Designing an antibody against a Methylobacterium HPt domain

The target is an HPt domain-containing protein from Methylobacterium, and the sequence used here may be just one domain of it. The site is mostly helical, combining nonpolar residues with a few charged ones and a glycine in a loop.

The target sequence is: MVQDAPDRPAPPVYDSRTLEELEGIFGRTRLMDLLDRLKTEIGERLQAPVAERAALGQDAHTLLSVSGSLGFLDLSSRCSEVERACLQGADLTAPLAAARKSAATAVAAIRALQDRT

The starting antibody Fv has these heavy and light chains: VH: QVQLVQSGAEVKKPGASVKVSCKASGYIFKNVYISWVRQAPGQGIEWMGWIKLYRGTTNYAQKVQGRVTMTTDRSTSTAYMDLRSLRSDDTAVYYCARERIELGKRGGFYLVIDVWGQGTTVTVSS VL: DVVMTQSPLSLPVTLGQPASISCRSSQSLLNSFGLNALNWFQQRPGQSPRRLIYKASSRASGVPDRFSGSGSGTDFTLKISRVEAEDVGFYYCMQVLRLPYTFGGGTKVEIK

This is the structural model for those sequences.
Amino acid sequence: MVQDAPDRPAPPVYDSRTLEELEGIFGRTRLMDLLDRLKTEIGERLQAPVAERAALGQDAHTLLSVSGSLGFLDLSSRCSEVERACLQGADLTAPLAAARKSAATAVAAIRALQDRT
Amino acid sequence: QVQLVQSGAEVKKPGASVKVSCKASGYIFKNVYISWVRQAPGQGIEWMGWIKLYRGTTNYAQKVQGRVTMTTDRSTSTAYMDLRSLRSDDTAVYYCARERIELGKRGGFYLVIDVWGQGTTVTVSS
Amino acid sequence: DVVMTQSPLSLPVTLGQPASISCRSSQSLLNSFGLNALNWFQQRPGQSPRRLIYKASSRASGVPDRFSGSGSGTDFTLKISRVEAEDVGFYYCMQVLRLPYTFGGGTKVEIK
């Protein structure tokens, strides 16, 4: 791939400033619990097979709130797109694929954060 | 729905130890924290520490560190607070309470103390 | 440690009249989300503590609407709009922003 076009940096997986502020408020132990909660919510609400559109829309809403509050802004944005598609009856293929890709990246980042001393 | 049931009253001599239990019943999430507090007669309420119910991770208040040990029994969803080398000024009602971090409707996390045990009176007298 | 100053310590009230309890913290209780880490509890004689208010102003489930909380940052108020006989007991504020968690000294509400 030729790289003579302007490069735009990839959005960060998470906002480090948000996580530092949360660690200051709750401490490291509770922050790690909140990161575990996000991993669990991803598995239960996003990576499971879609049963019905209304349920997916509600699950996407929950995920955008949890991920956004932890500073995982790309995942939050992608979950917002899934929720909107559910509410509008739009095609879910692209928004759901984008959310699942962002979620896989987020899970990897969370595991890396939890492995630090 | 969720209840915290504590063990009964204890009378102890100075230098002894006491172990108070706090059994959680009802639906319990895996990231549940149990705080322990006490209130002596004529004194304010004092936080003693917390324990993460299923992992056993603890955080002790500095004033009781070295004398307190908090443990759990995962199979019975029970937290324990063991206070050693008792003195007369350890006479108090001891409470366990559940902590939760909740998510607001507009986002943002906040901490609540939502369920309290009934209290356990510990009397330390010669 | 965050110091919580509660006043008054004793609050005799005529049945049916309003009551107001003040709680002041030595540091702001706003977290990074702009939410106040301040709880209010009621303890009737011989009973377990009961959660009344969380986030300074949100009523817990089952709490009558005559109870309200207000304030932000360092200054907080619990109000009972019309005191009933069942409201007798002790009231405490508690900060949950920073360890160690700390409590106000309590306010005894009684009917005069």

Numbering runs sequentially along each chain, and antibody residues are labeled heavy or light. All structures and binding changes described here are computed predictions, not experimental observations. Each design is made from the best one so far, the incumbent, and compared with it.

The first design is heavy F109L + heavy Y110V + light Y101F. Heavy F109 lies against target F26, L34, S69 and L70, heavy Y110 grazes target F26, and light Y101 hydrogen-bonds to target R30. The variant's predicted grip on the target loosens. Leucine no longer reaches target L70, valine still grazes target F26, and phenylalanine lacks the hydroxyl for the hydrogen bond. Either loss could matter, but the edits share the blame.

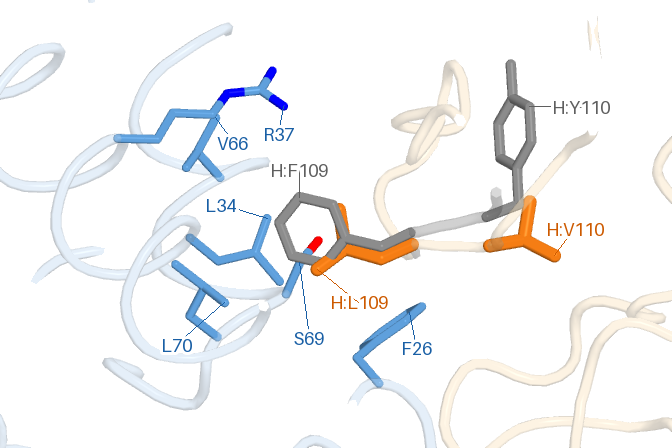
Heavy F109L + heavy Y110V near target F26, L34, S69 and L70, with old side chains gray, new ones orange and target residues blue. Dashes in these pictures mark polar contacts in a single prediction; only those that persist from model to model count as bonds in the text.

Heavy N31D changes a CDR-H1 asparagine that rests against target D33. The modeled complex suggests that it loosens binding. The aspartate makes no lasting contact, probably because its negative charge and that of target D33 repel each other.

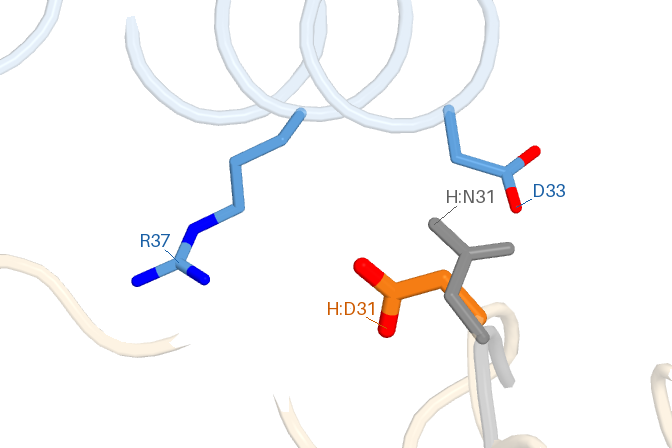
Heavy N31D with target D33 and R37.

Heavy L103M + heavy G107Y + heavy L111F reworks CDR-H3. Heavy L103 sits against target S65 and V66, heavy G107 skims target S69, and heavy L111 skims target F26 and R30. Next to the incumbent, this variant is predicted to bind far worse. Methionine meets target E41, T62 and V66, tyrosine brushes target S65, and phenylalanine presses on target F26 and R30, which heavy I101 abandons. The added bulk seems to displace the loop.

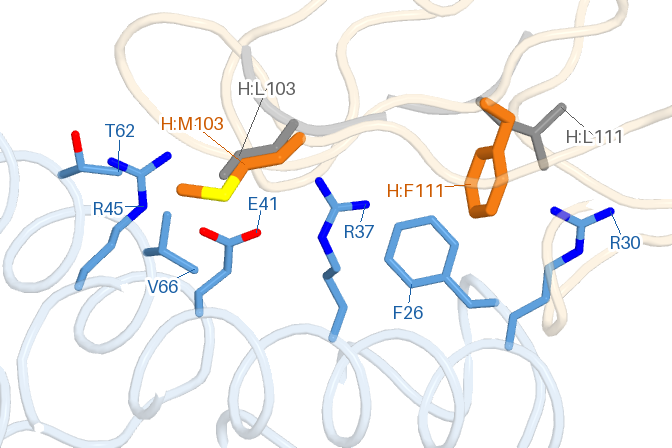
Heavy L103M + heavy L111F near target F26, R30, E41, T62 and V66, with the old binder laid onto the new pose.

In heavy Y33S + heavy T57I + heavy F109S, two aromatic residues become serine. Heavy Y33 contacts target T29 and R30 and hydrogen-bonds to target D33, heavy T57 grazes target T29, and heavy F109 covers the patch around target F26 and L34. Predicted binding goes down sharply. The complex cannot be placed reliably, so new contacts are unknown, though losing both rings is a plausible cause.

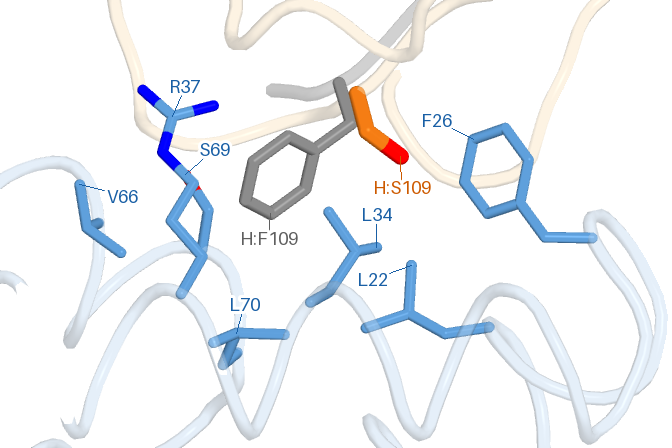
Heavy F109S near target F26, L34, S69 and L70, with the variant laid onto the earlier design's pose.

Heavy L103P + light F33L + light Y101F alters residues touching, respectively, target S65 and V66, target L22 and S69, and target R30. The predicted grip loosens greatly. Again there is no trustworthy pose. Proline may distort CDR-H3 while the other edits remove a ring and a hydroxyl, but their effects cannot be separated.

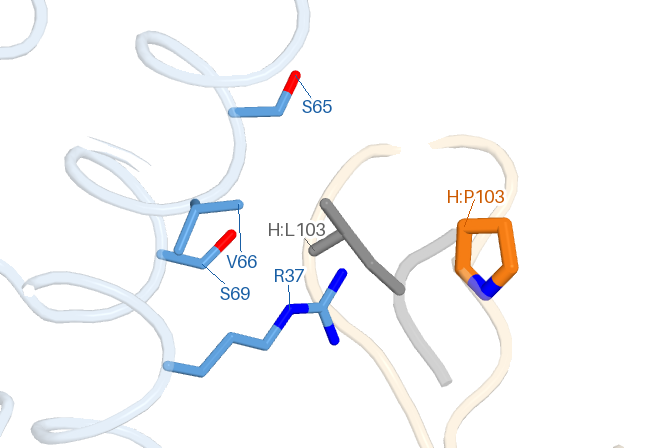
Heavy L103P near target S65, V66 and S69, with the variant laid onto the earlier design's pose.

Heavy G108A adds a methyl group to a residue whose backbone hydrogen-bonds to target S69. The model suggests much looser binding. That bond disappears, heavy F109 loses target S69, and heavy L103 loses target S65. The loop probably needs glycine's small size or backbone freedom to approach this helix.

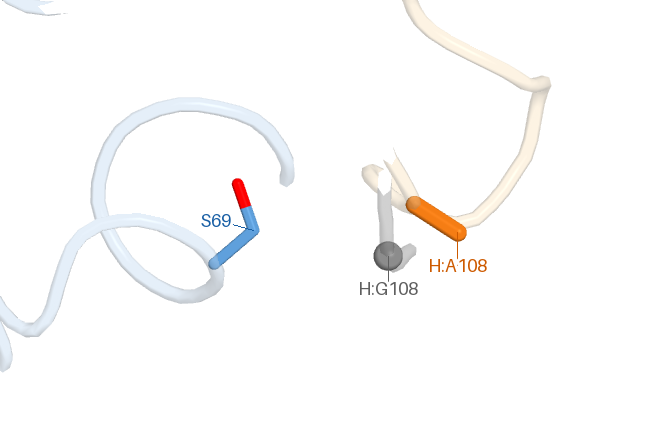
Heavy G108A with target S69.

Heavy E99D shortens a CDR-H3 acid that forms a salt bridge with target R30. Next to the incumbent, the variant is predicted to bind better, and it takes over. The bridge survives, and light Y101 gains a hydrogen bond to the backbone of target I25. The shorter side chain may hold the same charge pair with less flexibility to give up.

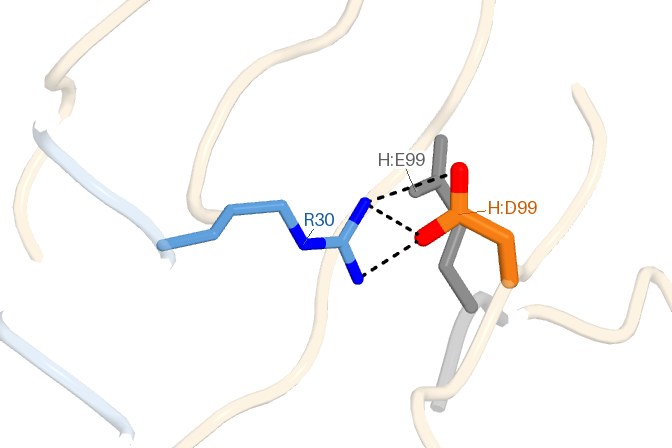
Heavy E99D with target R30.

Light L99Y replaces a CDR-L3 leucine that skims target G24 through G27. Predicted binding stays about where it was, and the edit is set aside. Tyrosine lies against target F26 and hydrogen-bonds to its backbone, but light Y101 loses its bond to target I25 and heavy W50 leaves target R30. Gains and losses appear to cancel.

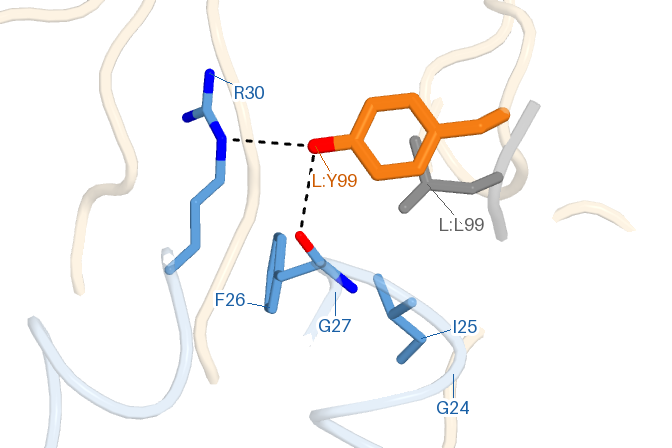
Light L99Y with target G24, I25, F26, G27 and R30.

Next is heavy N31H + heavy Y33D + light F33N. In the incumbent, heavy N31 grazes target D33, heavy Y33 contacts target R30 and hydrogen-bonds to target D33, and light F33 rests on target S69. The predicted grip loosens. Histidine finds no stable partner and asparagine only brushes target S69. Salt bridges form from heavy D33 to target R30 and from heavy R55 to target D33, but apparently cannot make up for the lost aromatic surfaces.

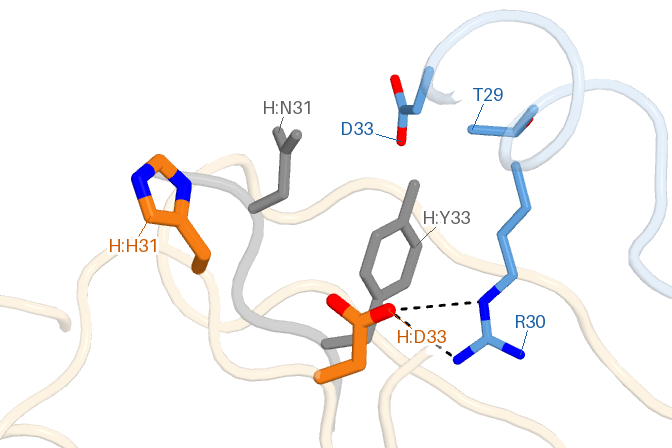
Heavy Y33D + heavy N31H with target T29, R30 and D33.

Heavy Y110V now appears alone, changing a tyrosine that only grazes target F26. The modeled complex suggests looser binding. Valine keeps that faint contact, yet heavy W50 loses target T29 and R30, and light Y101 loses its bond to target I25. The ring may support the surrounding loops.

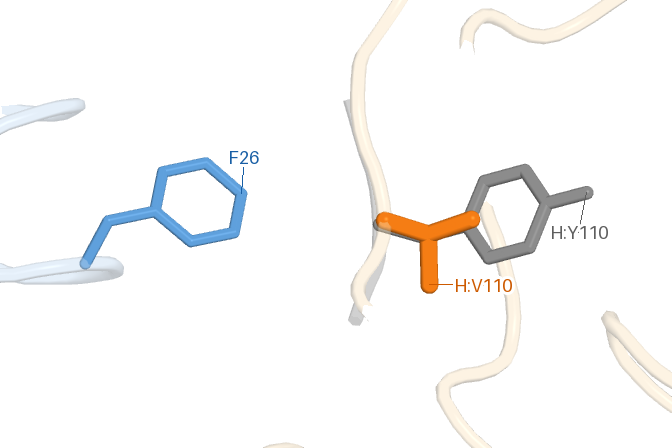
Heavy Y110V with target F26.

Light Y101S changes the tyrosine that hydrogen-bonds to the backbone of target I25. Next to the incumbent, the variant is predicted to bind worse. Serine makes no persistent contact. It has a hydroxyl too, but is presumably too short to deliver it.

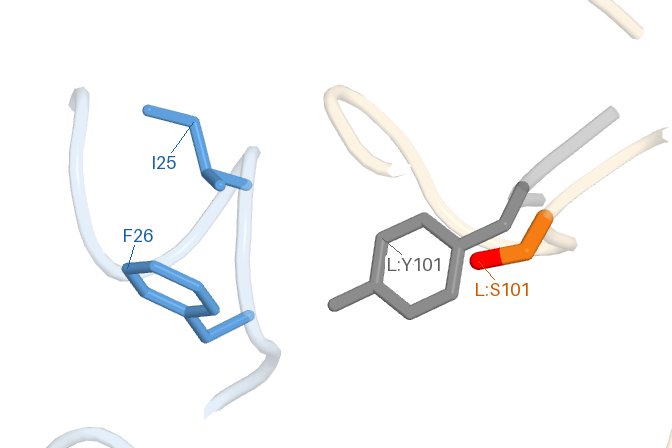
Light Y101S with target I25 and F26.

Light V96T puts a hydroxyl in place of a methyl on a CDR-L3 residue that brushes target I25. Predicted binding goes down. Threonine loses that contact, while heavy W50 leaves target R30 and light Y101 loses its bond to target I25. A nonpolar residue here may help position its neighbors.

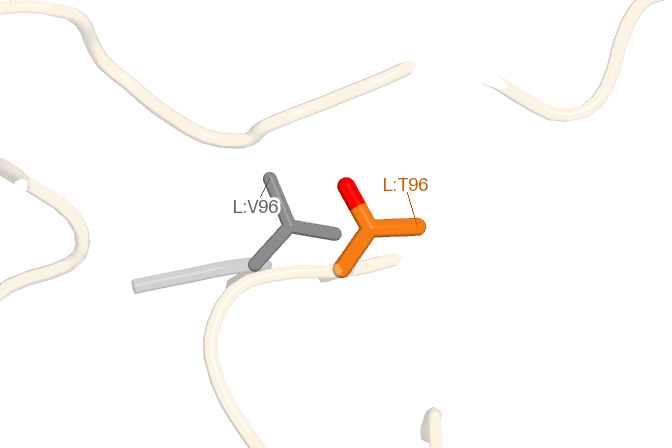
Light V96T, with no target residue close enough to be drawn.

Heavy R100Y + heavy I101E + heavy Y110F returns to CDR-H3. Heavy R100 grazes target R30, heavy I101 lies against target F26, R30 and L34, and heavy Y110 grazes target F26. The predicted grip neither tightens nor loosens appreciably, so the incumbent stays. Glutamate retains target F26 and L34 and forms a salt bridge with target R30, while the new rings remain peripheral. Heavy R55 also pairs with target D33, and heavy W50 leaves target T29. The cost of putting charge beside nonpolar residues may offset the bridges.

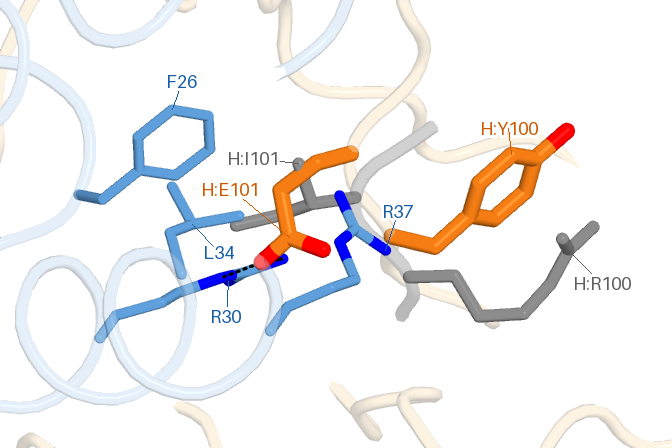
Heavy I101E + heavy R100Y with target F26, R30, L34 and R37.

Light A37L enlarges a CDR-L1 alanine that has no regular contact with the target. The model suggests tighter binding, making this the new incumbent. Leucine reaches target I25, and light F33 gains target T18. The longer nonpolar side chain likely fills empty space beside the target's isoleucine.

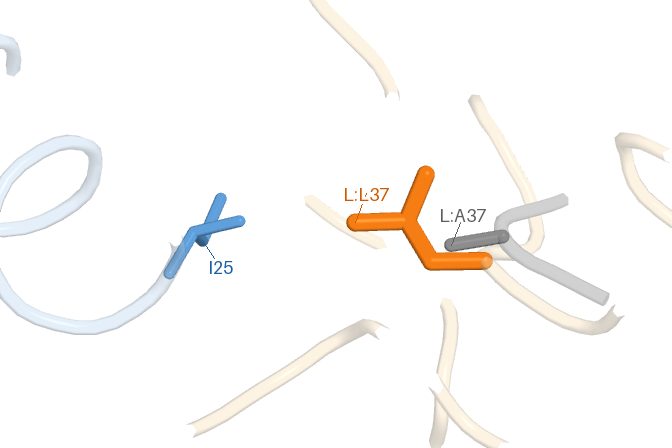
Light A37L with target I25.

Then comes heavy L111A + light N31T + light L99Y. Heavy L111 and light L99 both rest against target F26, and light N31 skims target E21 and I25. Next to the incumbent, the variant is predicted to bind better, and all three edits are kept. Alanine only grazes target F26, and threonine keeps the same faint contacts. Tyrosine lies against target F26 and hydrogen-bonds to its backbone and to target R30. Light L97 and light R98 settle against target I25 and G24, and heavy D99 adds a backbone hydrogen bond to target R30, although light Y101 loses its bond to target I25. Light L99Y alone was neutral earlier, so the smaller heavy A111 may make room for it, but no variant isolates that effect.

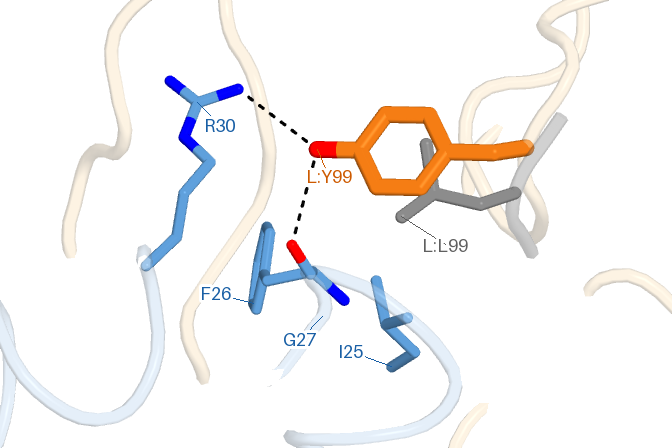
Light L99Y with target I25, F26, G27 and R30.

Heavy T57E lengthens a CDR-H2 residue that brushes target T29. Predicted binding stays roughly put, and the edit is dropped. Glutamate lies more fully against target T29, but its charge gains no partner, which may explain the lack of benefit.

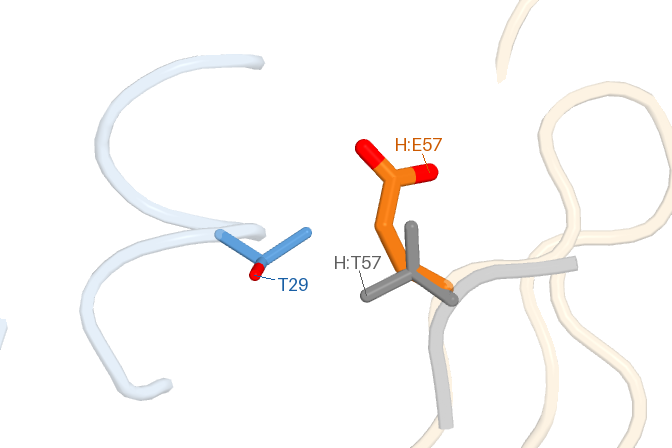
Heavy T57E with target T29.

In heavy Y33E + heavy D99P + light V96T, heavy Y33 starts against target R30 and hydrogen-bonded to target D33. Heavy D99 holds target R30 by a salt bridge and a backbone hydrogen bond, and light V96 brushes target I25. The predicted grip loosens greatly. Glutamate forms a salt bridge with target R30 but gives up target D33, proline only grazes target R30, and threonine still brushes target I25. CDR-L3 gains hydrogen bonds to the backbone of target G24 and I25 while losing the one to target F26. Losing the aspartate's hold is a likely contributor, though light V96T was also unfavorable alone.

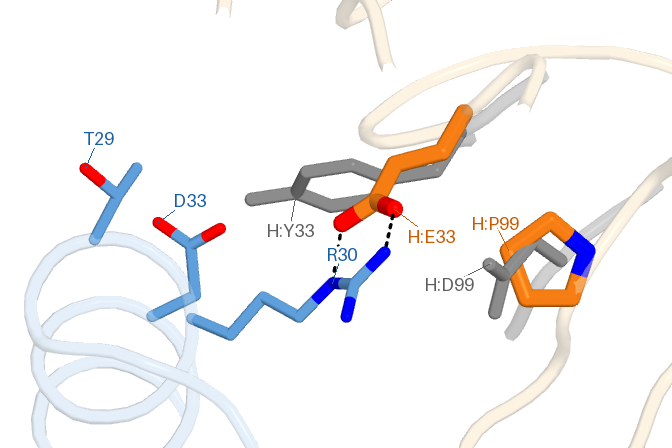
Heavy Y33E + heavy D99P with target T29, R30 and D33.

The best design overall carries heavy E99D + heavy L111A + light N31T + light A37L + light L99Y. It has a confidently modeled interface and is predicted to bind far better than the starting antibody.

Its sequences are: VH: QVQLVQSGAEVKKPGASVKVSCKASGYIFKNVYISWVRQAPGQGIEWMGWIKLYRGTTNYAQKVQGRVTMTTDRSTSTAYMDLRSLRSDDTAVYYCARDRIELGKRGGFYAVIDVWGQGTTVTVSS VL: DVVMTQSPLSLPVTLGQPASISCRSSQSLLTSFGLNLLNWFQQRPGQSPRRLIYKASSRASGVPDRFSGSGSGTDFTLKISRVEAEDVGFYYCMQVLRYPYTFGGGTKVEIK

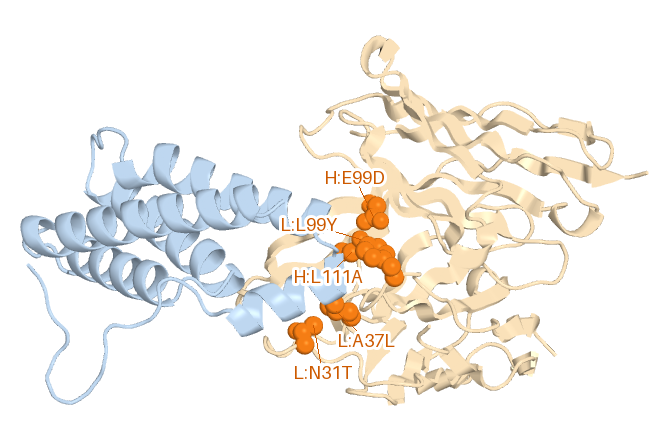
The whole final complex, with the target pale blue, the binder pale orange and side chains that differ from the start as orange spheres.

The predictions favor a binder that pairs target R30 with a short acid at heavy 99 and meets target D33 with heavy Y33 and heavy K52. They favor nonpolar cover for target F26, L34 and L70, supplied by heavy F109 with help from heavy I101, and a leucine at light 37 against target I25. Glycine at heavy 108 suits the approach to target S69, with heavy L103 and light F33 alongside. Tyrosine at light 99 bridges target F26 and R30, though its benefit appears only in combination. Supporting residues are best preserved: a ring at heavy 110, valine at light 96 and tyrosine at light 101. The predictions disfavor an acid at heavy 31 beside target D33, combinations that add bulk or proline to CDR-H3, and those that trade interface aromatics for small or charged side chains, even when a new salt bridge forms.